# Fitting an antibody to a DUF1488 protein

The surface this antibody covers on its target, a DUF1488 domain-containing protein from Gammaproteobacteria, is mostly helical, with a little strand and loop alongside. It mixes greasy side chains with acidic and neutral polar ones. Every structure and binding change described here is a computer's prediction, not a laboratory observation.

Target sequence: MEFEDAASWDDKFSGVKFAAKAAGKRYIFAVSRSALIDFFQTADTKEQAFLNFEENRSRFERLATRRVVEEKLPHDDGPIVITYLICIEYQL

Starting antibody variable domains: VH: EVQLVQSGAEVKKPGESLKISCKGSGYTSTIHLIGWVRQMPGKGLEWMGIIDLDESDTKYSPSFQGQVTISADKSITTAYLQWSSLKASDTAMYYCARLDGAGPRKTVKLWGQGTLVTVSS VL: DIVMTQTPLSSPVTLGQPASISCRSSQSLLNGTGYYTLSWLQQRPGQPPRLLIYEASNRASGVPDRFSGSGAGTDFTLKISRVEAEDVGVYYCMQLSLGQSTFGGGTKVEIK

Predicted structure:
């Protein structure tokens, strides 16, 4: 998968959204605030949550790729959510 | 210091519903990962499933998928285990446990005291 | 599912003598970050489970030195160097990975 450089905070979701392309399809991923804060056990602020994503971006990108491939997830069924439990399950 | 306090023992008849609770106390945390464990009389421990209290995201052991409902009320730091229709085979001790630790380094250090559920005609 | 197989099922031990409990998993418990997701629990009669060992070999806080864990890959061992009366109970190995935990069948330690 080819990941886009842009990532942004989504206030309604309360987490970080990022995207990738593969075979002409665009996949949207959303990492929850819980995944970003509790997995790394840092201060619970949106600024710190975003830093946790950026510092560990390659790990989230590998996890995202694994989820799409292993679970055969569609590109057009809304954002693929990466929760705290997903991080544990995929050994982020 | 955090403690897990479970609801009291229950005596029920087959077909009745039941909801038992596991409440975290001692300090406020924004997120809790709580697992449920069954122990049938004279038997070993069985993992039932887990919930993230903040996200209400759940994952069930395959043997328990569709057999119970795990839920939470994050405002009072409480997880629940629920049956819509109890069977005699649901007679067991039920424990909750909190998963602690950063990332891949998880431990199950904190355990509730247990809730005995007895289902008999 | 990862199957956890404990042996023996029962370990009657003379006070002051050692006990050794084996746990085998159906697949490696080494996670992608280099840690074993293997724990040992103690359950004394009438009590909830208690964490003894985490990450295969680390003693939890307050656990006496007579308890030690070892092993790698799929083979793990809990040793009690000198069994005391308070060590009576059932011991479980436990793995926590992929969002699911599984337990070994348990080993009952009792005084003969």
């Amino acid at each position: 998968m080819e990941f886009e450089d842009a990532a942004s905070w989504d206030d309604k979701f309360s987490g970080v959204k990022f995207a990738a392309k593969a075979a002409g399809k665009r996949y949207i991923f959303a990492v929850s605030r819980s995944a970003l804060i509790d997995f790394f056990q840092t201060a619970d602020t949106k600024e710190q949550a975003f830093l946790n994503f950026e510092e560990n971006r390659s790990r989230f990108e590998r996890l995202a790729t694994r989820r799409v491939v292993e679970e055969k997830l569609p590109h057009d069924d809304g954002p693929i959510v990466i929760t705290y439990l997903i991080c544990i399950e995929y050994q982020l | 210091e955090v403690q897990l306090v479970q609801s009291g023992a229950e005596v029920k008849k087959p077909g009745e519903s039941l909801k038992i609770s596991c409440k975290g106390s001692g300090y406020t945390s924004t997120i809790h990962l709580i697992g449920w464990v069954r122990q049938m009389p004279g038997k070993g421990l069985e993992w039932m499933g887990i919930i993230d209290l903040d996200e209400s995201d759940t994952k069930y052991s395959p043997s328990f998928q569709g057999q119970v409902t795990i839920s939470a009320d994050k405002s009072i730091t409480t997880a629940y285990l629920q049956w819509s229709s109890l069977k005699a085979s649901d007679t067991a001790m039920y424990y909750c446990a909190r998963l602690d630790g950063a990332g891949p380094r998880k431990t199950v250090k904190l355990w509730g005291q247990g809730t005995l559920v007895t289902v008999s005609s | 599912d990862i199957v956890m197989t404990q042996t023996p099922l029962s370990s009657p031990v003379t006070l002051g003598q050692p006990a050794s409990i084996s746990c085998r998993s159906s697949q490696s418990l080494l996670n992608g970050t280099g840690y074993y997701t293997l724990s040992w629990l103690q359950q004394r009669p009438g009590q909830p489970p208690r964490l003894l060992i985490y990450e295969a070999s680390n003693r939890a806080s307050g656990v006496p030195d007579r308890f030690s864990g070892s092993g790698a890959g799929t083979d793990f061992t809990l040793k009690i160097s000198r069994v005391e009366a308070e060590d009576v109970g059932v011991y479980y190995c436990m793995q926590l990975s992929l969002g699911q935990s599984t337990f070994g069948g348990g080993t009952k330690v009792e005084i003969k």

Numbering runs sequentially along each chain. Antibody residues are marked heavy-chain or light-chain, and the CDRs are their binding loops. Each round makes one edit to the baseline, the best design so far.

## The heavy-chain H3 and H2 loops

How does heavy-chain G103A, in CDR-H3, rate? The starting antibody has no reliable placement on the target, so the glycine's contacts are unknown. The edit is most likely harmful to predicted binding. The variant cannot be placed either, but the loop may need glycine's flexibility or small size.

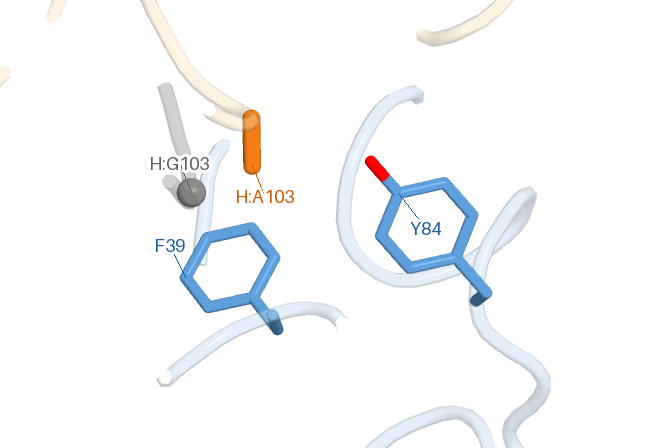
Heavy-chain G103A, with the old side chain in gray, the new one in orange, and target F39 and Y84 in blue. The close-ups each come from a single predicted structure, whose polar contacts are dashed; the text counts only contacts that most of the models share.

Is heavy-chain K59Y, which replaces a CDR-H2 lysine with no known partner, an upgrade? No, it's a predicted downgrade. The docking stays uncertain, though losing a positive charge could matter on a surface bearing acids.

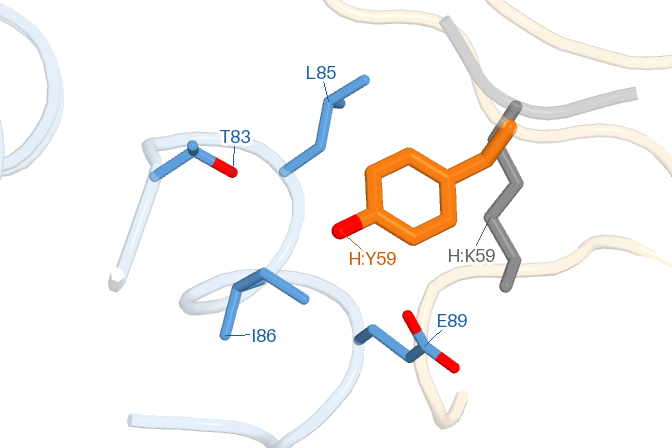
Heavy-chain K59Y with target T83, L85, I86 and E89.

Would heavy-chain G103V, at the same unplaced CDR-H3 glycine, bind better or worse? Worse; predicted binding drops, and no clear arrangement emerges. Like alanine, valine adds bulk and restricts the backbone, and either could be the cost.

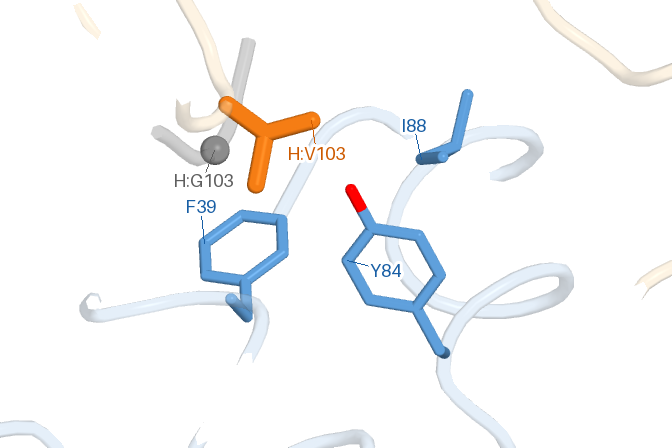
Heavy-chain G103V with target F39, Y84 and I88.

What about heavy-chain G101S, at another CDR-H3 glycine whose contacts are unknown? Probably harmful, by the prediction. Serine adds a small polar group, but there are no trustworthy contacts to explain the loss.

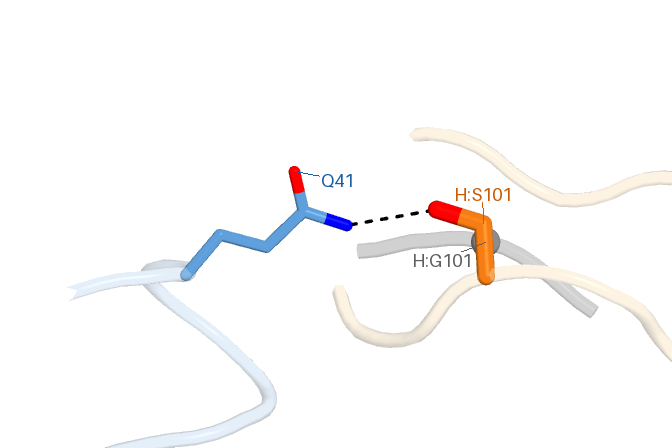
Heavy-chain G101S with target Q41, the old binder overlaid on the new pose.

## Light-chain L3 and heavy-chain H2

Does light-chain G99Y, which trades an unplaced CDR-L3 glycine for a large aromatic, improve on the baseline? No, it's a step down in computed binding. The complex remains ill defined, leaving the cause open.

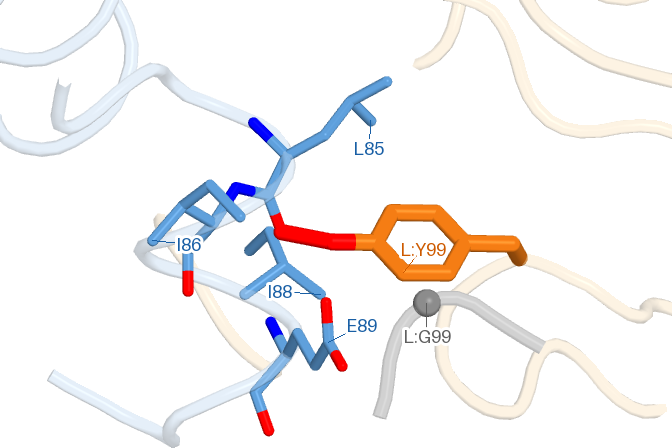
Light-chain G99Y with target L85, I86, I88 and E89.

Is heavy-chain K59V worth ordering, with the lysine's partners still unknown? No; binding is expected to fall, and the docking is again unsettled. Valine and tyrosine differ in shape but both lack charge, which suggests that the charge is useful.

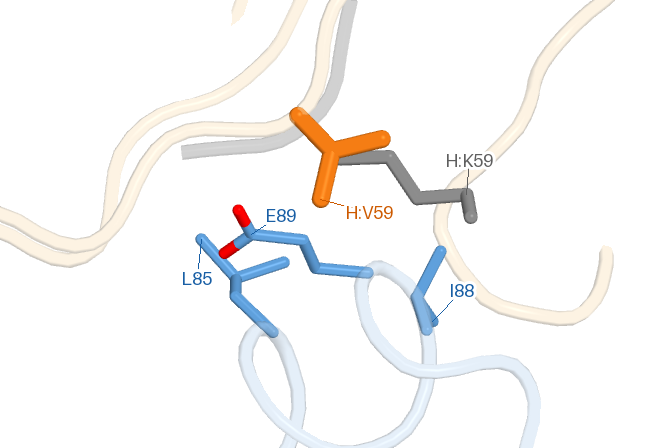
Heavy-chain K59V with target L85, I88 and E89, the old binder overlaid on the new pose.

## The light-chain L1 loop

How does light-chain G32T rate, at a CDR-L1 glycine with no assignable contacts? Most likely beneficial: predicted binding improves, and this becomes the baseline. The antibody now takes a definite position. The threonine rests against target Q91, hydrogen bonding to it through its own backbone and also bonding to the glutamine's backbone. These links plausibly anchor the loop.

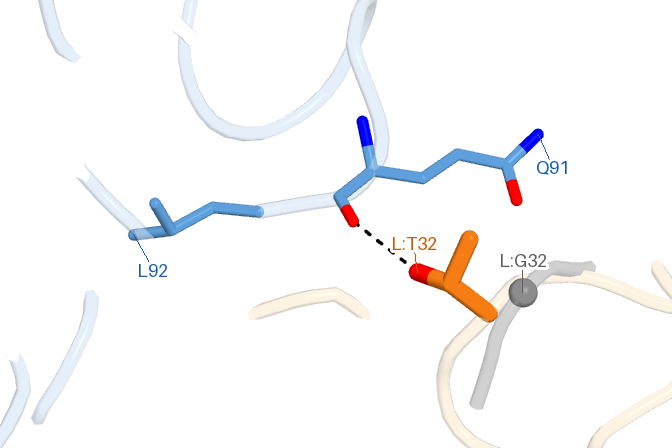
Light-chain G32T with target Q91 and L92.

Is light-chain T32D an upgrade on the threonine that holds target Q91? No, it's a modelled downgrade, and threonine stays. The placement becomes unreliable again. Aspartate can accept hydrogen bonds, but it probably cannot replace threonine's donating hydroxyl and packing methyl.

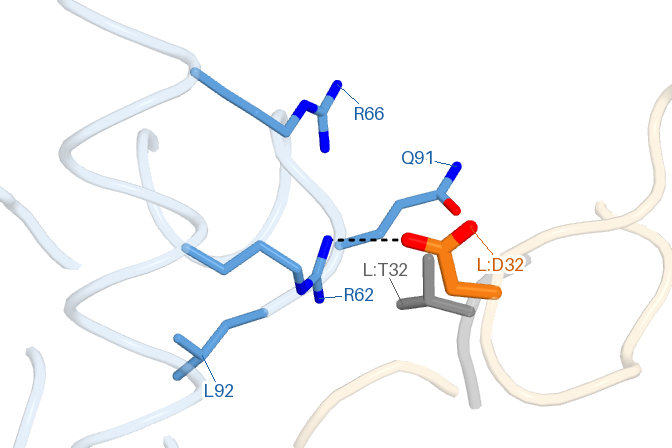
Light-chain T32D with target R62, R66, Q91 and L92.

## The heavy-chain H3 and H1 loops

Does heavy-chain G103I bind better or worse, given that the glycine now just grazes target D38, F39, Q41, Y84 and I88? Much worse; predicted binding drops steeply. The antibody loses its defined position. With alanine, valine and isoleucine all losing, the loop seems to need glycine's shape or freedom to approach the target.

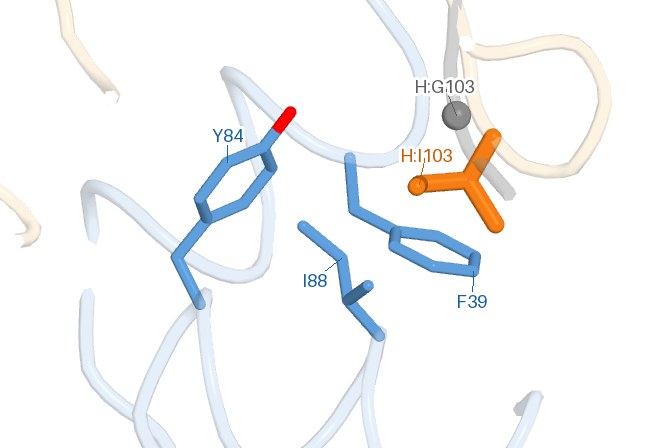
Heavy-chain G103I with target F39, Y84 and I88.

How should we rate heavy-chain H32K, where the CDR-H1 histidine makes no lasting contact? Strongly beneficial, the prediction says, and the edit joins the baseline. Lysine forms a salt bridge with target D38, hydrogen bonds to target S34, and lies against target D38 and Y84. Its reach and dependable positive charge probably supply what the shorter, mostly neutral histidine cannot.

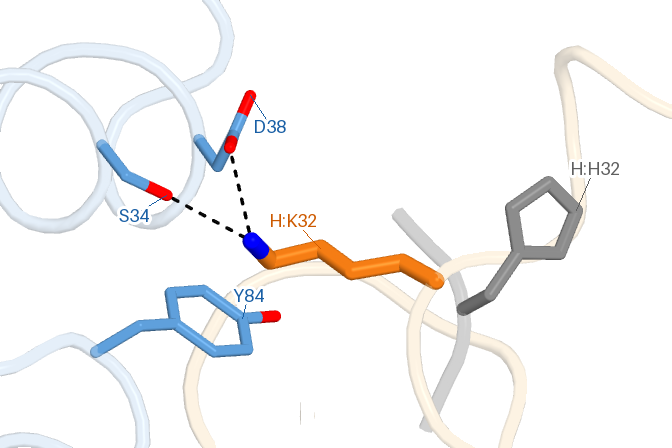
Heavy-chain H32K with target S34, D38 and Y84.

## Heavy-chain H2 and target T83 to L85

Is heavy-chain D57S an improvement, when the aspartate hydrogen bonds to target T83 and sits against target T83 and L85? No, it's a predicted step backward. Serine only brushes those residues and the hydrogen bond disappears, perhaps because it is too short.

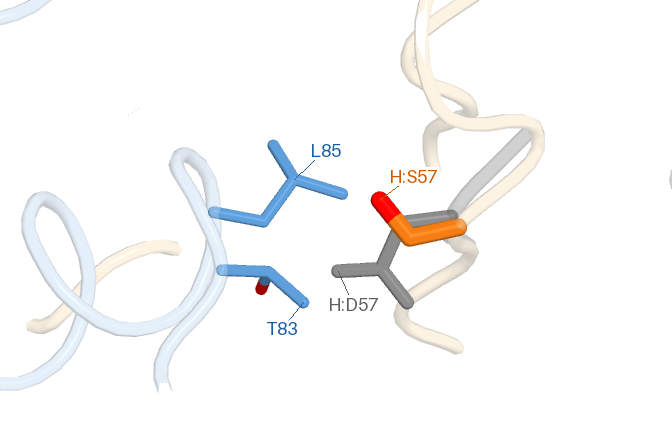
Heavy-chain D57S with target T83 and L85.

Should we order heavy-chain I50H, which replaces an isoleucine nestled against target L85? No; computed binding is far worse. No dependable docking remains. A polar ring is probably a poor substitute for a greasy side chain beside leucine.

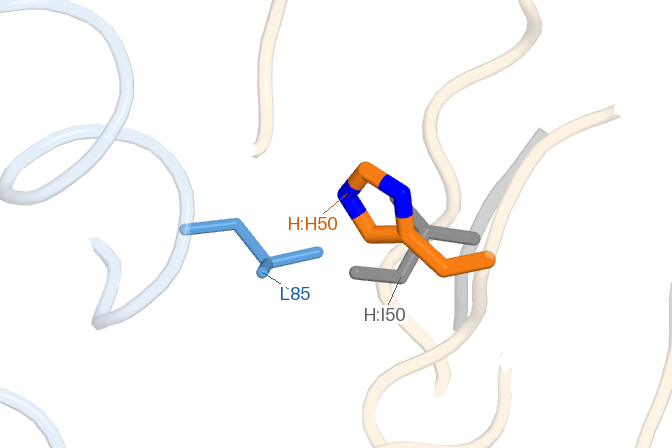
Heavy-chain I50H with target L85.

How does heavy-chain E55L fare? The glutamate hydrogen bonds to target S32 and the backbone of target Y84, and touches target S34 and T83. The edit is predicted to be very harmful. The complex loses definition, likely because leucine's side chain, though similar in size, cannot accept hydrogen bonds.

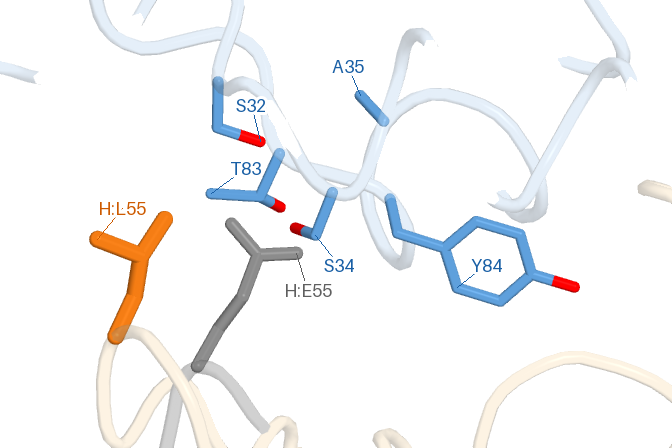
Heavy-chain E55L with target S32, S34, A35, T83 and Y84.

## Around the target's Y84 to E89 helix

Is light-chain G99K an upgrade over a glycine that has no consistent contact? No, it's a sideways move in predicted binding, so the baseline keeps glycine. The new lysine touches target E89, while heavy-chain K59 gains contact with target L85 and heavy-chain K106 packs against target Y84. The contacts don't explain why this extra packing brings no gain.

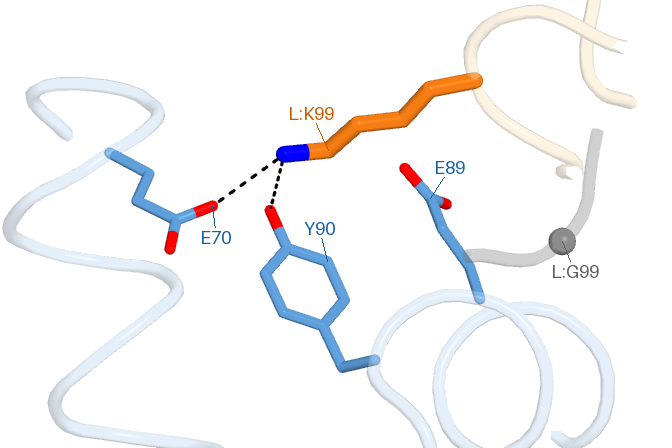
Light-chain G99K with target E70, E89 and Y90, the old binder overlaid on the new pose.

Would heavy-chain D57K bind better or worse than the aspartate that bonds to target T83 and leans on target L85? Far worse; modelled binding falls sharply, and the variant cannot be reliably placed. Taken with serine's result, this suggests that the site favors aspartate's particular length and hydrogen-bond-accepting carboxylate.

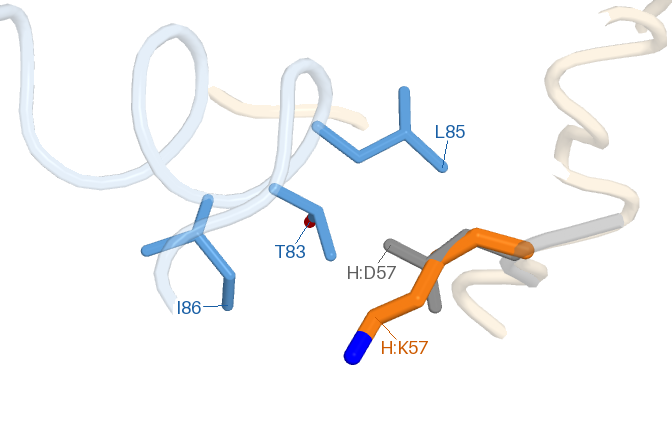
Heavy-chain D57K with target T83, L85 and I86, the variant overlaid on the earlier design's pose.

How does heavy-chain K106I rate, given that this CDR-H3 lysine hydrogen bonds to target Y84? Most likely beneficial for predicted binding, and it enters the baseline. Isoleucine itself only skims that tyrosine, but the backbone of heavy-chain G103 gains hydrogen bonds to target Q41 and Y84. Meanwhile, heavy-chain L33 loses contact with target L85. The benefit may be indirect, with the loop settling so that its backbone meets the target.

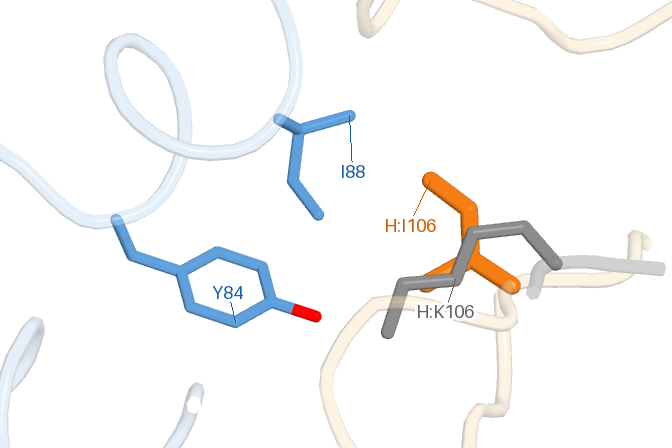
Heavy-chain K106I with target Y84 and I88.

## Heavy-chain H1 and target D38

Is heavy-chain K32H an upgrade in this setting, where the lysine pairs with target D38, bonds to target S34 and touches target Y84? No, it's a predicted downgrade, so lysine stays. Histidine again finds no stable partner, supporting the idea that reach and charge matter here.

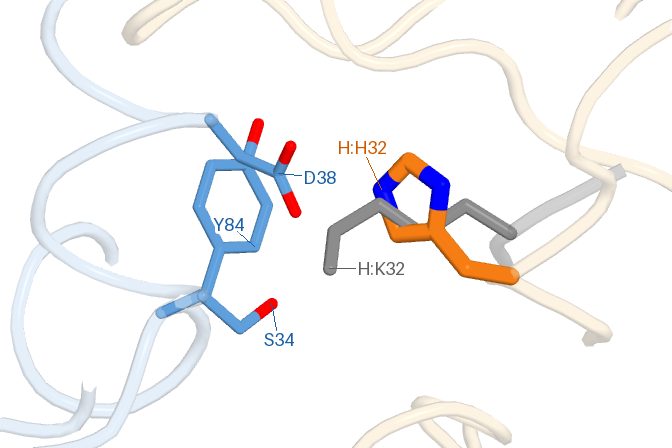
Heavy-chain K32H with target S34, D38 and Y84.

## The whole interface

The best design carries light-chain G32T, heavy-chain H32K and heavy-chain K106I. Its predicted binding is far better than the starting antibody's, and its interface is modelled with confidence.

Its sequence: VH: EVQLVQSGAEVKKPGESLKISCKGSGYTSTIKLIGWVRQMPGKGLEWMGIIDLDESDTKYSPSFQGQVTISADKSITTAYLQWSSLKASDTAMYYCARLDGAGPRITVKLWGQGTLVTVSS VL: DIVMTQTPLSSPVTLGQPASISCRSSQSLLNTTGYYTLSWLQQRPGQPPRLLIYEASNRASGVPDRFSGSGAGTDFTLKISRVEAEDVGVYYCMQLSLGQSTFGGGTKVEIK

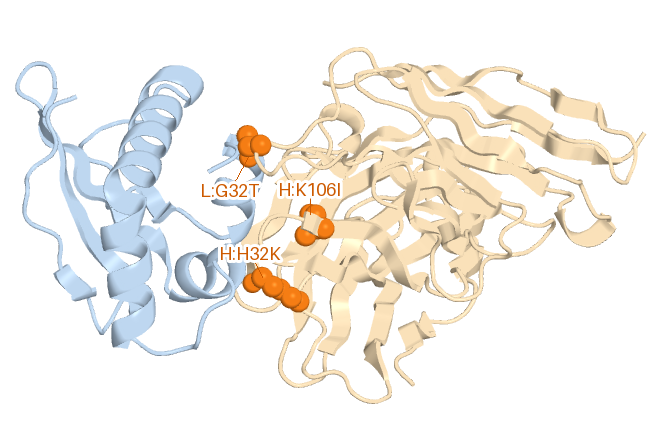
The final complex, with the target in pale blue, the binder in pale orange, and side chains that differ from the start as orange spheres.

What does this target want? The predictions favor long, positive side chains facing its acids: heavy-chain K32 forms a salt bridge with target D38, and heavy-chain K59 does the same with target E89. They favor hydrogen-bond acceptors at heavy-chain E55 and D57, facing target S32, T83 and the Y84 backbone, and a hydrophobic side chain at heavy-chain I50 against target L85. A small, neutral polar residue, light-chain T32, suits target Q91.

In CDR-H3, they favor glycine at heavy-chain 101 and 103, and isoleucine over lysine at heavy-chain 106. Heavy-chain L33, D52 and P104 and light-chain L98 add packing, while heavy-chain D54 sits near the like charge of target D38, but no round tests these positions.

The edits to avoid, by these predictions, add side chains to those H3 glycines, remove the paired lysines, replace the acids at heavy-chain 55 or 57, put a polar ring at heavy-chain 50, or place aspartate at light-chain 32. Light-chain 99 tolerates lysine but does worse with tyrosine.